Side-chain replacements in a minibinder against a Streptomycetaceae regulatory protein

The target was a DNA binding regulatory protein from Streptomycetaceae, possibly a single domain of it.

Target sequence: MVTVLLCAHNLLIRTGLRKVLEDDAYIHVAAETGSADEAVELARRHQPDVVFVELDMPRGEGLRIGRMLTGTGDRPAGVVFIAQSFDSTTALRGLLAGARAFLAKSDTPRQLVAAVHAVAGGYTVLPSAVTAALEPWAMLSTAFAAPGAADVFGLLTERELEVLRLMATGMSNAEIAEFLSLGEATVKSHVSRLLSKLGLRNRSQAVARAYGTGLMGVPARAAQ

Starting 64-residue binder: MDKVKVLSAELEIIEKDDYVIKKIIVEFEFEGEKYKLTLIPTIPKDDGEYIFIPKDNYKIIKIN

Predicted complex (target, then binder):
């Protein structure tokens, strides 16, 4: 039996989520709330396995619930956030607030139930789009202001960025081809195109550009 | 505003027959504090909606 504390300010959303979750024979919604302060008291009283939180609650209350519950007790509840959408910034903030899952409001009842069980079992459940948004090129292309970064992130296709990243880790074209399940000729084409787009003449210049623009997360450009 | 400032991001990829293991390391600053996220998802090659990450494959620590 998995016990859930349900946190959402909108009554219709809360009622719908309760019905979806309790349709599963092994989930019990022990309490509901629309406020962060009440959520902490209810969590202490009910000791839920999972706290299910609407992230879109006003004034950041959803994130506040996660923060207030994180680090309390020996066995903190798994926090599940549900929202309309997520981006890399919201994903990092949610993870800091103790998130063990991110779910979309458009997800099916089956997906919501599966996530509750997985979180209760000790897993973290992320949309694949969120894990992709945490990769270096996605993280650095949107907010990072480095010399040449606009060229790397603005001119290269997703596949070309992937090839450039693997080149910078020291992989040969044959190794990249095997790793990406591509033909070696296809990888050579990607290398040729990314060199041309960046105005570079050789692999060493491409690797230097990858590190110089922060694609690889090199400390020299973001070091404290 | 509650902006996240990314300080560095690293990726290591290990490819298997039907899935990929990705080791993602992100250092970032939020509200004046610095953090390091380590995340090691296992991503199926043919199904990509949700990724299940075991407890030992996920860590956030405060730096400084």
């Amino acid at each position: 039996m998995v016990t859930v504390l349900l946190c959402a300010h909108n009554l219709l959303i809360r009622t719908g989520l309760r019905k979806v979750l309790e349709d599963d024979a092994y989930i019990h919604v022990a309490a509901e709330t629309g406020s962060a302060d009440e959520a902490v008291e209810l969590a202490r009283r009910h000791q839920p396995d999972v706290v299910f939180v609407e992230l879109d609650m006003p004034r950041g209350e959803g994130l506040r619930i996660g923060r207030m519950l994180t680090g309390t007790g020996d066995r903190p509840a798994g926090v599940v956030f549900i929202a309309q959408s997520f981006d890399s910034t919201t994903a990092l903030r949610g993870l800091l607030a103790g998130a063990r899952a991110f779910l979309a409001k458009s997800d099916t009842p089956r997906q919501l139930v599966a996530a509750v069980h997985a979180v209760a079992g000790g897993y973290t459940v992320l949309p694949s789009a969120v894990t992709a948004a945490l990769e270096p090129w996605a993280m650095l292309s949107t907010a990072f202001a480095a010399p040449g970064a606009a060229d790397v992130f603005g001119l290269l296709t997703e596949r070309e960025l992937e090839v450039l990243r693997l080149m910078a880790t020291g992989m040969s074209n044959a190794e990249i081809a095997e790793f990406l399940s591509l033909g070696e000729a296809t990888v050579k084409s990607h290398v040729s195109r990314l060199l041309s787009k960046l105005g570079l003449r050789n692999r060493s210049q491409a690797v230097a550009r990858a590190y110089g623009t922060g694609l690889m997360g090199v400390p020299a450009r973001a070091a404290q | 505003m509650d902006k996240v400032k990314v300080l560095s991001a690293e990726l290591e990829i290990i490819e298997k027959d039907d899935y990929v293991i990705k080791k993602i390391i992100v250092e970032f600053e939020f509200e004046g504090e610095k953090y390091k996220l380590t995340l090691i998802p296992t991503i199926p090659k043919d199904d990509g909606e949700y990724i299940f990450i075991p407890k030992d494959n996920y860590k956030i620590i405060k730096i400084n």

All structures and binding outcomes described here were predicted by computation, and none was measured.

The first design put aspartate in place of the binder's Glu49, asparagine in place of Lys55 and leucine in place of Tyr58. Predicted binding improved, making this the best design so far. Asp49 lost a hydrogen bond to target Gln111 but added a backbone one to Ser128. Asn55 kept the backbone pairing with target Gly122, added hydrogen bonds to Gly122 and Thr124, and lay against Tyr123. Leu58 traded target Leu95 and Arg100 for Thr124. The short amide at position 55 plausibly suited the polar edge of the target strand, although no replacement was tested alone.

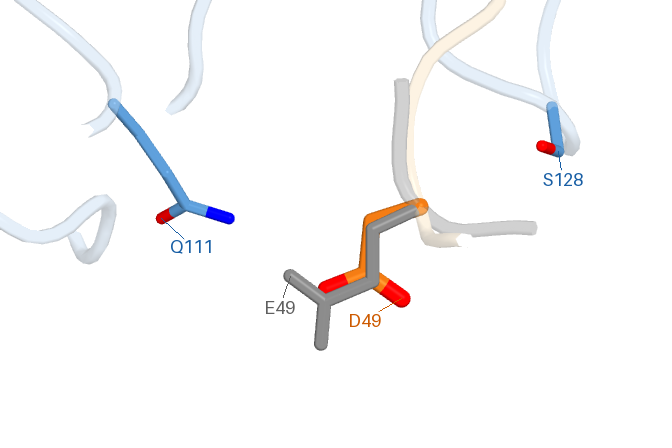
Aspartate in place of binder Glu49, with target Gln111 and Ser128; in the close-ups, old side chains are gray, new ones orange and target residues blue. Here and below, any dashes link polar atoms that lie close in one sampled model; the description keeps to bonds found in a majority of the models.

The variant with lysine in place of Leu11 and threonine in place of Asn55 had a predicted affinity below the best design so far. The binder shifted, and Lys11 met target Met139 instead of Glu135 and Pro136. Thr55 retained the hydrogen bonds but exchanged packing against target Gly122 and Tyr123 for Arg100. Those bonds alone were apparently not enough, and a charge may have fitted poorly beside the nonpolar methionine.

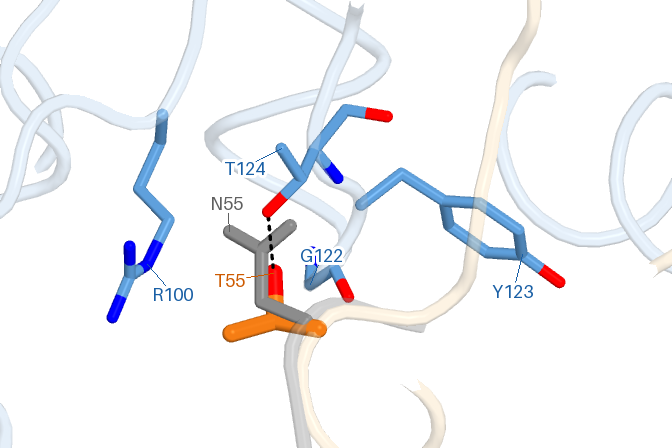
Threonine in place of Asn55, with target Arg100, Gly122, Tyr123 and Thr124 and the old binder laid onto the new pose.

Binding after leucine was put in place of Phe52 and tyrosine in place of Leu58 was predicted to be weaker. Phe52 had covered target Ala118 and Val125, whereas Leu52 reached only Tyr123 in a shifted complex. Tyr58 regained target Leu95 and Arg100, which suggested that the cost lay in removing the aromatic ring from a hydrophobic patch.

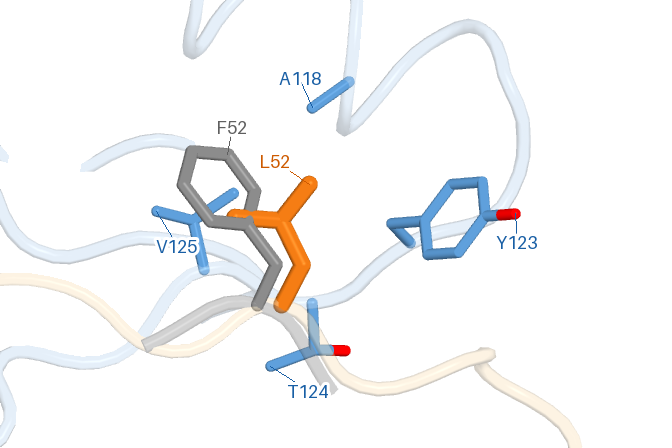
Leucine in place of Phe52, with target Ala118, Tyr123, Thr124 and Val125.

The computed outcome of threonine in place of Leu37 and tryptophan in place of both Phe52 and Ile53 was a loss. No reliable complex emerged, so the new contacts were unknown. Leu37 had touched target Leu95, while Phe52 and Ile53 belonged to the binder strand paired with the target. Adjacent tryptophans may have crowded that pairing.

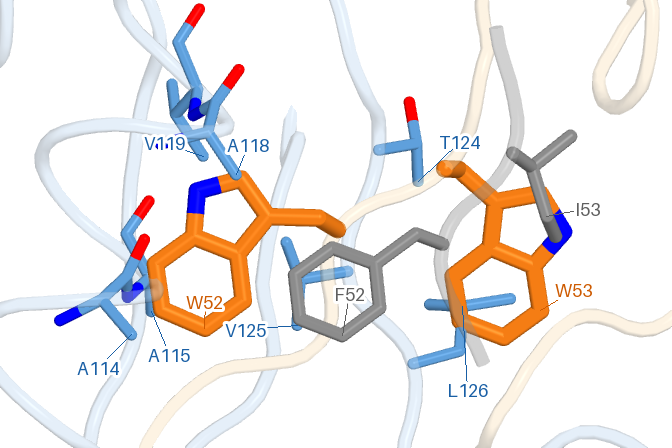
Tryptophans in place of Phe52 and Ile53, laid onto the earlier pose, with target residues including Ala118, Thr124, Val125 and Leu126.

With valine in place of Leu11 and aspartate in place of Glu15, predicted binding improved, and both replacements were carried forward. Val11 kept target Glu135 but released Pro136, and position 15 had no lasting contact before or after. The binder moved, bringing its Ile14 and Lys23 against target Phe144 and its Val26 against Leu134. The gain may have come from this repositioning, since the replaced residues' own contacts did not explain it.

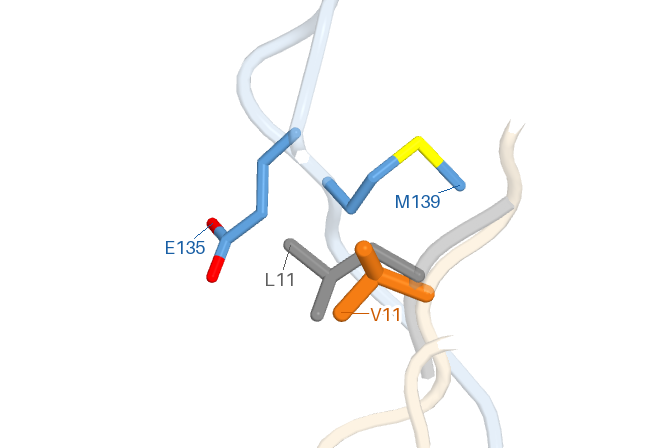
Valine in place of Leu11, with target Glu135 and Met139 and the old binder laid onto the new pose.

The next design had leucine in place of Ala9, and modelled binding worsened. Alanine had rested against target Pro136, but leucine met Leu140 instead, and the displaced binder lost the contacts of its Val4 with target Thr89, Leu92 and Arg93. As the sole replacement, it suggested that this strand position lay too close to the target helix for a larger side chain.

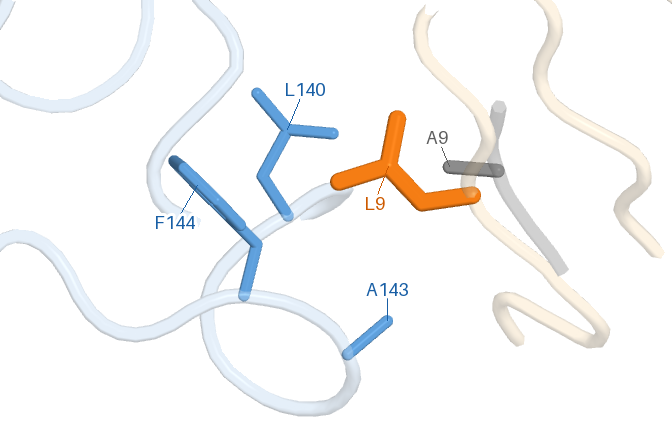
Leucine in place of Ala9, with target Leu140, Ala143 and Phe144 and the old binder laid onto the new pose.

The variant with proline in place of Val4, glycine in place of Asp47 and tyrosine in place of Phe52 stayed about level in predicted affinity and was not adopted. Pro4 kept target Leu92 but lost Thr89 and Arg93, and Gly47 gave up a faint contact with Ser128. Tyr52 lost target Tyr211 but still covered Ala118 and Val125, consistent with that patch accepting either six-membered aromatic ring.

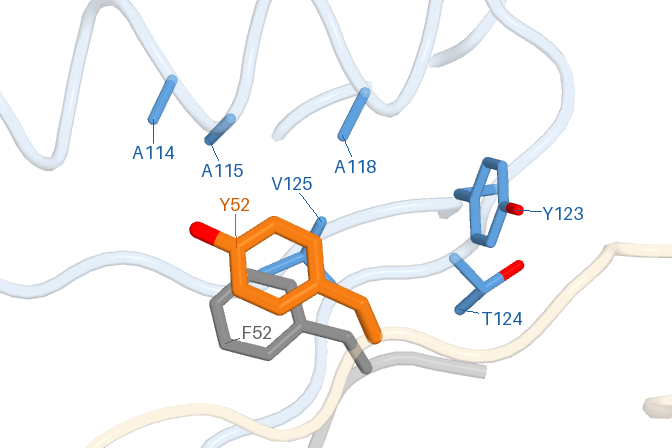
Tyrosine in place of Phe52, with target residues including Ala118 and Val125 and the old binder laid onto the new pose.

Modelled binding with methionine in place of Ile53 and leucine in place of Asn55 was weaker. The binder moved, though Met53 preserved the backbone pairing with target Thr124 and the contact with Leu126. Leu55 reached target Arg100 but lost Tyr123 and, of the hydrogen bonds, kept only the backbone pairing with Gly122. Its side chain cannot form hydrogen bonds, which probably contributed to the loss.

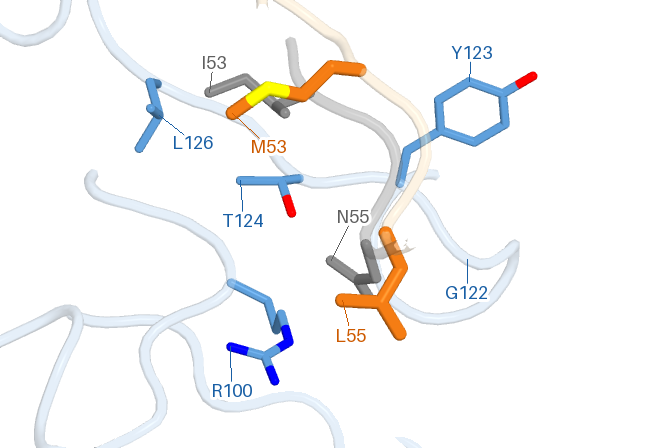
Leucine in place of Asn55 and methionine in place of Ile53, with target Arg100, Gly122, Tyr123, Thr124 and Leu126 and the old binder laid onto the new pose.

The predicted outcome of methionine in place of Val26 was an improvement, and this became the best design so far. Valine had touched target Leu134, whereas the longer, flexible methionine reached Pro136 and Met139. As the binder resettled, its Asp2 formed a salt bridge with target Arg93, Val6 met Leu140, and Val4 moved over to Met139. This lone replacement probably gave a better fit against the nonpolar face of the target helix.

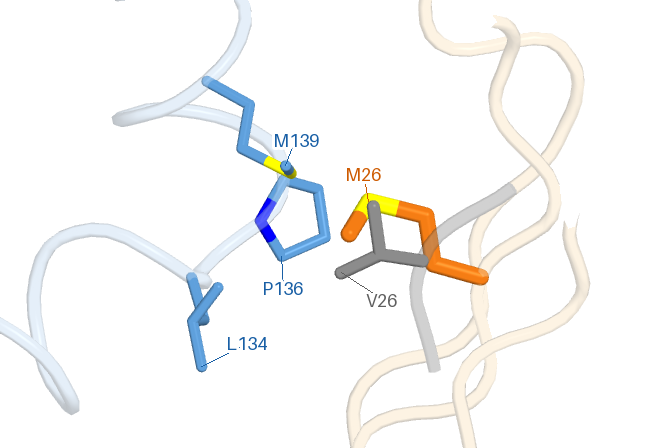
Methionine in place of Val26, with target Leu134, Pro136 and Met139 and the old binder laid onto the new pose.

With glutamate in place of Asp2, leucine in place of Val6 and leucine in place of Phe30, predicted binding weakened. The complex rearranged, and Glu2 lost the salt bridge to target Arg93 despite its unchanged charge. Phe30 had spread across target Thr89, Leu92, Arg93 and Leu96, a surface that Leu30 only grazed. Leu6 added target Pro136, apparently too little to compensate.

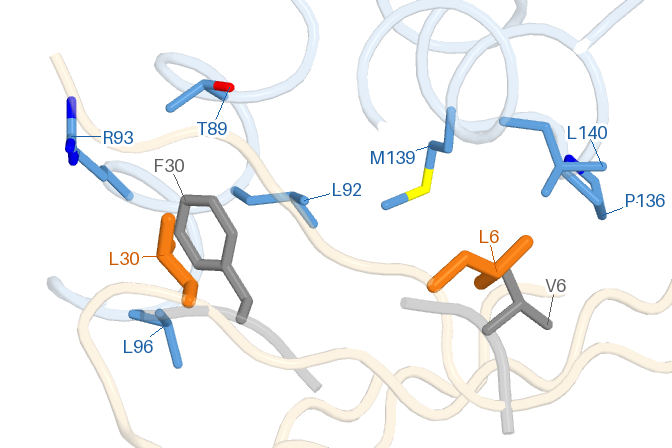
Leucines in place of Phe30 and Val6, with target Thr89, Leu92, Arg93, Leu96, Pro136, Met139 and Leu140.

Another design combined proline in place of Met26, leucine in place of Phe28 and glutamine in place of Leu58, and computed binding worsened greatly. Pro26 left target Pro136 and Met139 for Leu134, and Leu28 exchanged Met139 for Leu96. Gln58 added a hydrogen bond to target Thr124, but the binder shifted and its Asp2 lost the salt bridge. Proline lacks a backbone amide hydrogen and may also have disrupted the binder's sheet.

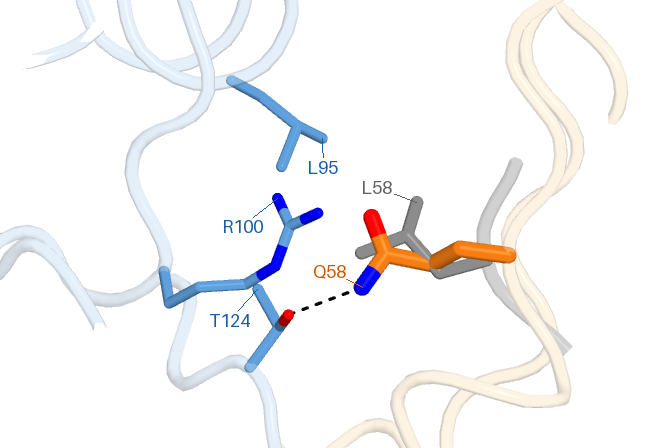
Glutamine in place of Leu58, with target Leu95, Arg100 and Thr124 and the old binder laid onto the new pose.

The variant with asparagine in place of Asp15 and valine in place of Ile60 fell far below the best design so far in predicted affinity. Asn15 brushed target Ala143 to Ala146, where aspartate had held no contact. The shorter Val60 kept target Leu96 but lost Leu95. The binder also moved, separating its Asp2, Val4 and Val6 from target Arg93, Met139 and Leu140. Poorer hydrophobic filling may have contributed, but the contacts did not explain so large a loss.

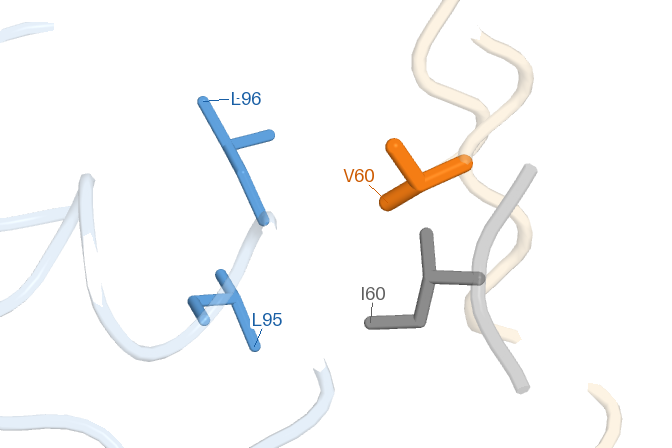
Valine in place of Ile60, with target Leu95 and Leu96.

Binding with serine in place of Met1, lysine in place of Asp17 and valine in place of Ile43 was predicted to be weaker. Met1 had only skimmed target Thr89, and none of the new residues held a contact. The binder nevertheless shifted and lost the same contacts of Asp2, Val4 and Val6. The cause was unclear and presumably indirect.

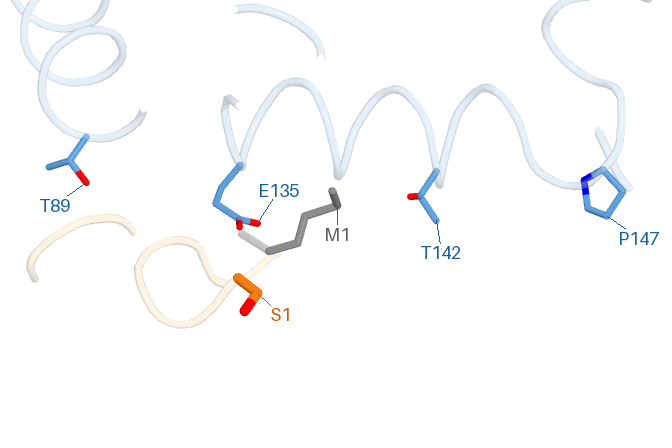
Serine in place of Met1, with target Thr89, Glu135, Thr142 and Pro147.

The modelled outcome of alanine in place of Glu31 and glutamate in place of Tyr50 was a large loss. Ala31 forfeited a salt bridge with target Arg93. Tyr50 had lain against target Leu103, Val125, Leu126 and Pro127 and hydrogen-bonded to Asp107. In the shifted complex, Glu50 touched target Gln111 and Val125 and placed its negative charge beside Asp107. Repulsion, lost packing and the broken salt bridge could all have contributed.

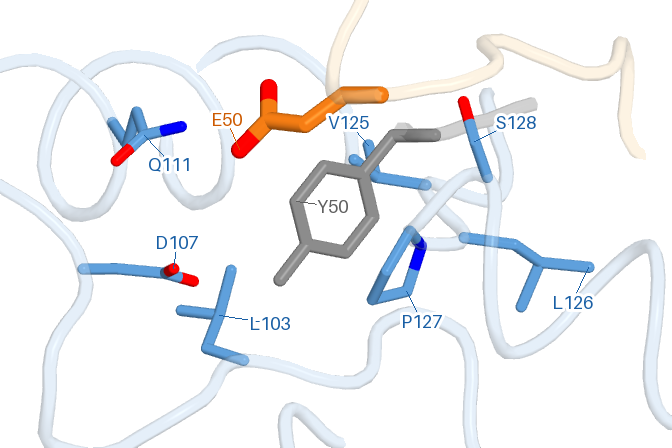
Glutamate in place of Tyr50, with target residues including Leu103, Asp107, Gln111 and Val125.

With lysine in place of Met1, arginine in place of Lys16 and histidine in place of Leu58, predicted binding weakened sharply. The complex could not be modelled with confidence. Of the old residues, only Leu58 had made a firm contact, with target Thr124. A polar ring may have suited that spot poorly, but no new contacts were available to support this.

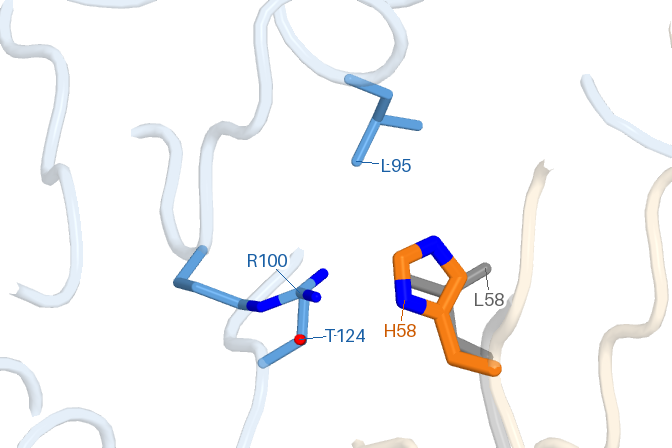
Histidine in place of Leu58, laid onto the earlier pose, with target Leu95, Arg100 and Thr124.

A further design had leucine in place of Lys3; predicted binding held, and lysine was retained. The binder shifted, and leucine touched target Ala143, where lysine had made no consistent contact. A small nonpolar contact from this loop apparently added little.

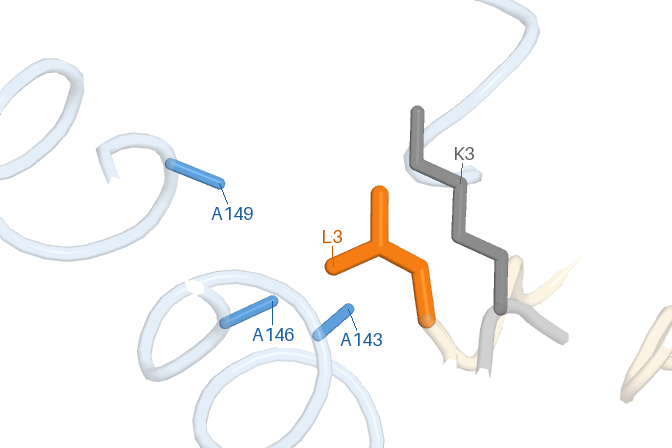
Leucine in place of Lys3, with target Ala143, Ala146 and Ala149.

The variant with tyrosine in place of Met1 and arginine in place of Ile51 sank below the best design so far in predicted affinity. Tyr1, like methionine, scarcely reached target Thr89. Arg51 kept the backbone pairing with target Leu126 and the contacts with Ser128 and Thr131, and added a hydrogen bond to Ser128. However, the binder moved and its Asp2 lost target Arg93, which may have outweighed the new bond.

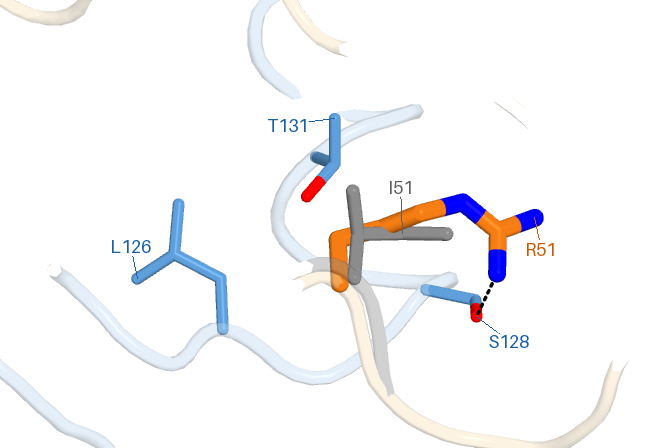
Arginine in place of Ile51, with target Leu126, Ser128 and Thr131 and the old binder laid onto the new pose.

Predicted binding with serine in place of Met1 and proline in place of Val4 was stronger, and both replacements were kept. Ser1 stayed clear of the target. Pro4 retained target Met139 and added Leu92, while the binder's Val6 also reached Met139. The rigid ring may have steadied the loop between these hydrophobic residues. Each replacement had appeared earlier in other combinations without a gain, so the benefit probably depended on context.

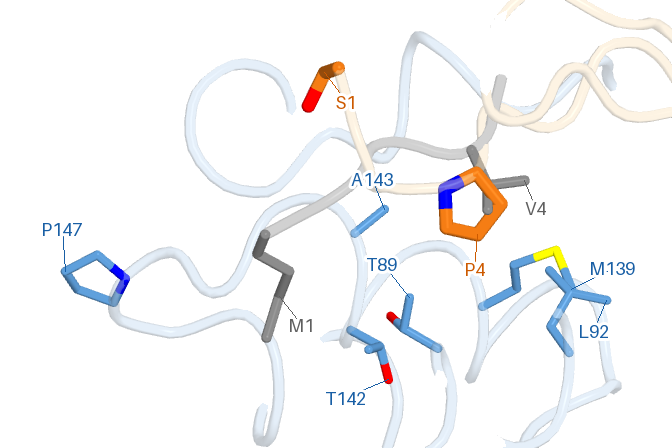
Proline in place of Val4 and serine in place of Met1, with target residues including Thr89, Leu92 and Met139.

This last design was the best overall, with a confidently modelled interface and far better predicted binding than the start. It carried Ser1, Pro4, Val11, Asp15, Met26, Asp49, Asn55 and Leu58.

Final binder: SDKPKVLSAEVEIIDKDDYVIKKIIMEFEFEGEKYKLTLIPTIPKDDGDYIFIPNDNLKIIKIN

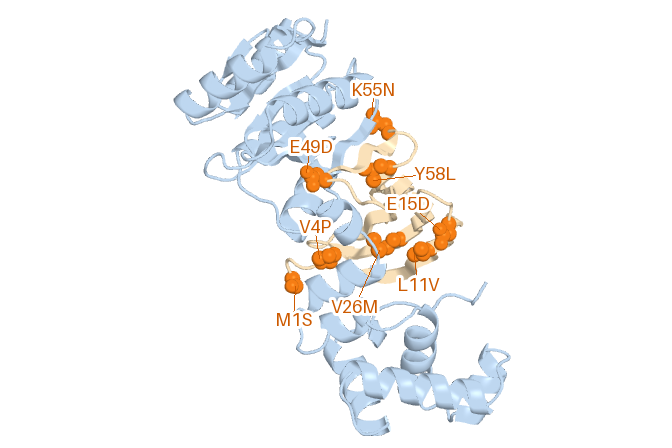
The whole final complex, with the target pale blue, the binder pale orange and side chains that differ from the start as orange spheres.

Overall, the predictions favored a binder whose residues 49 to 55 paired through their backbone with target Gly122 to Ser128. Along this stretch they favored tyrosine at position 50 to cover nonpolar residues and bond to target Asp107, phenylalanine or tyrosine at 52 over Ala118 and Val125, isoleucines at 51 and 53, and asparagine at 55 to bond to Gly122 and Thr124.

Against the target helices, they favored hydrophobic side chains of matched size: a small alanine at binder position 9, methionine at 26 against target Pro136 and Met139, and phenylalanines at 28 and 30 with proline at 4 around target Leu92. The best design also set Ile60 against target Leu95 and Leu96, Leu58 against Thr124, and its acidic Asp2 and Glu31 against Arg93.

The predictions disfavored a bulky residue at binder position 9, a negative charge beside target Asp107, tryptophans in the paired strand, proline at 26, smaller side chains at the aromatic positions or at 60, and glutamine or histidine at 58. Only the preferences at positions 9 and 26 had support from single replacements, and the rest were inferred from contacts and combined changes.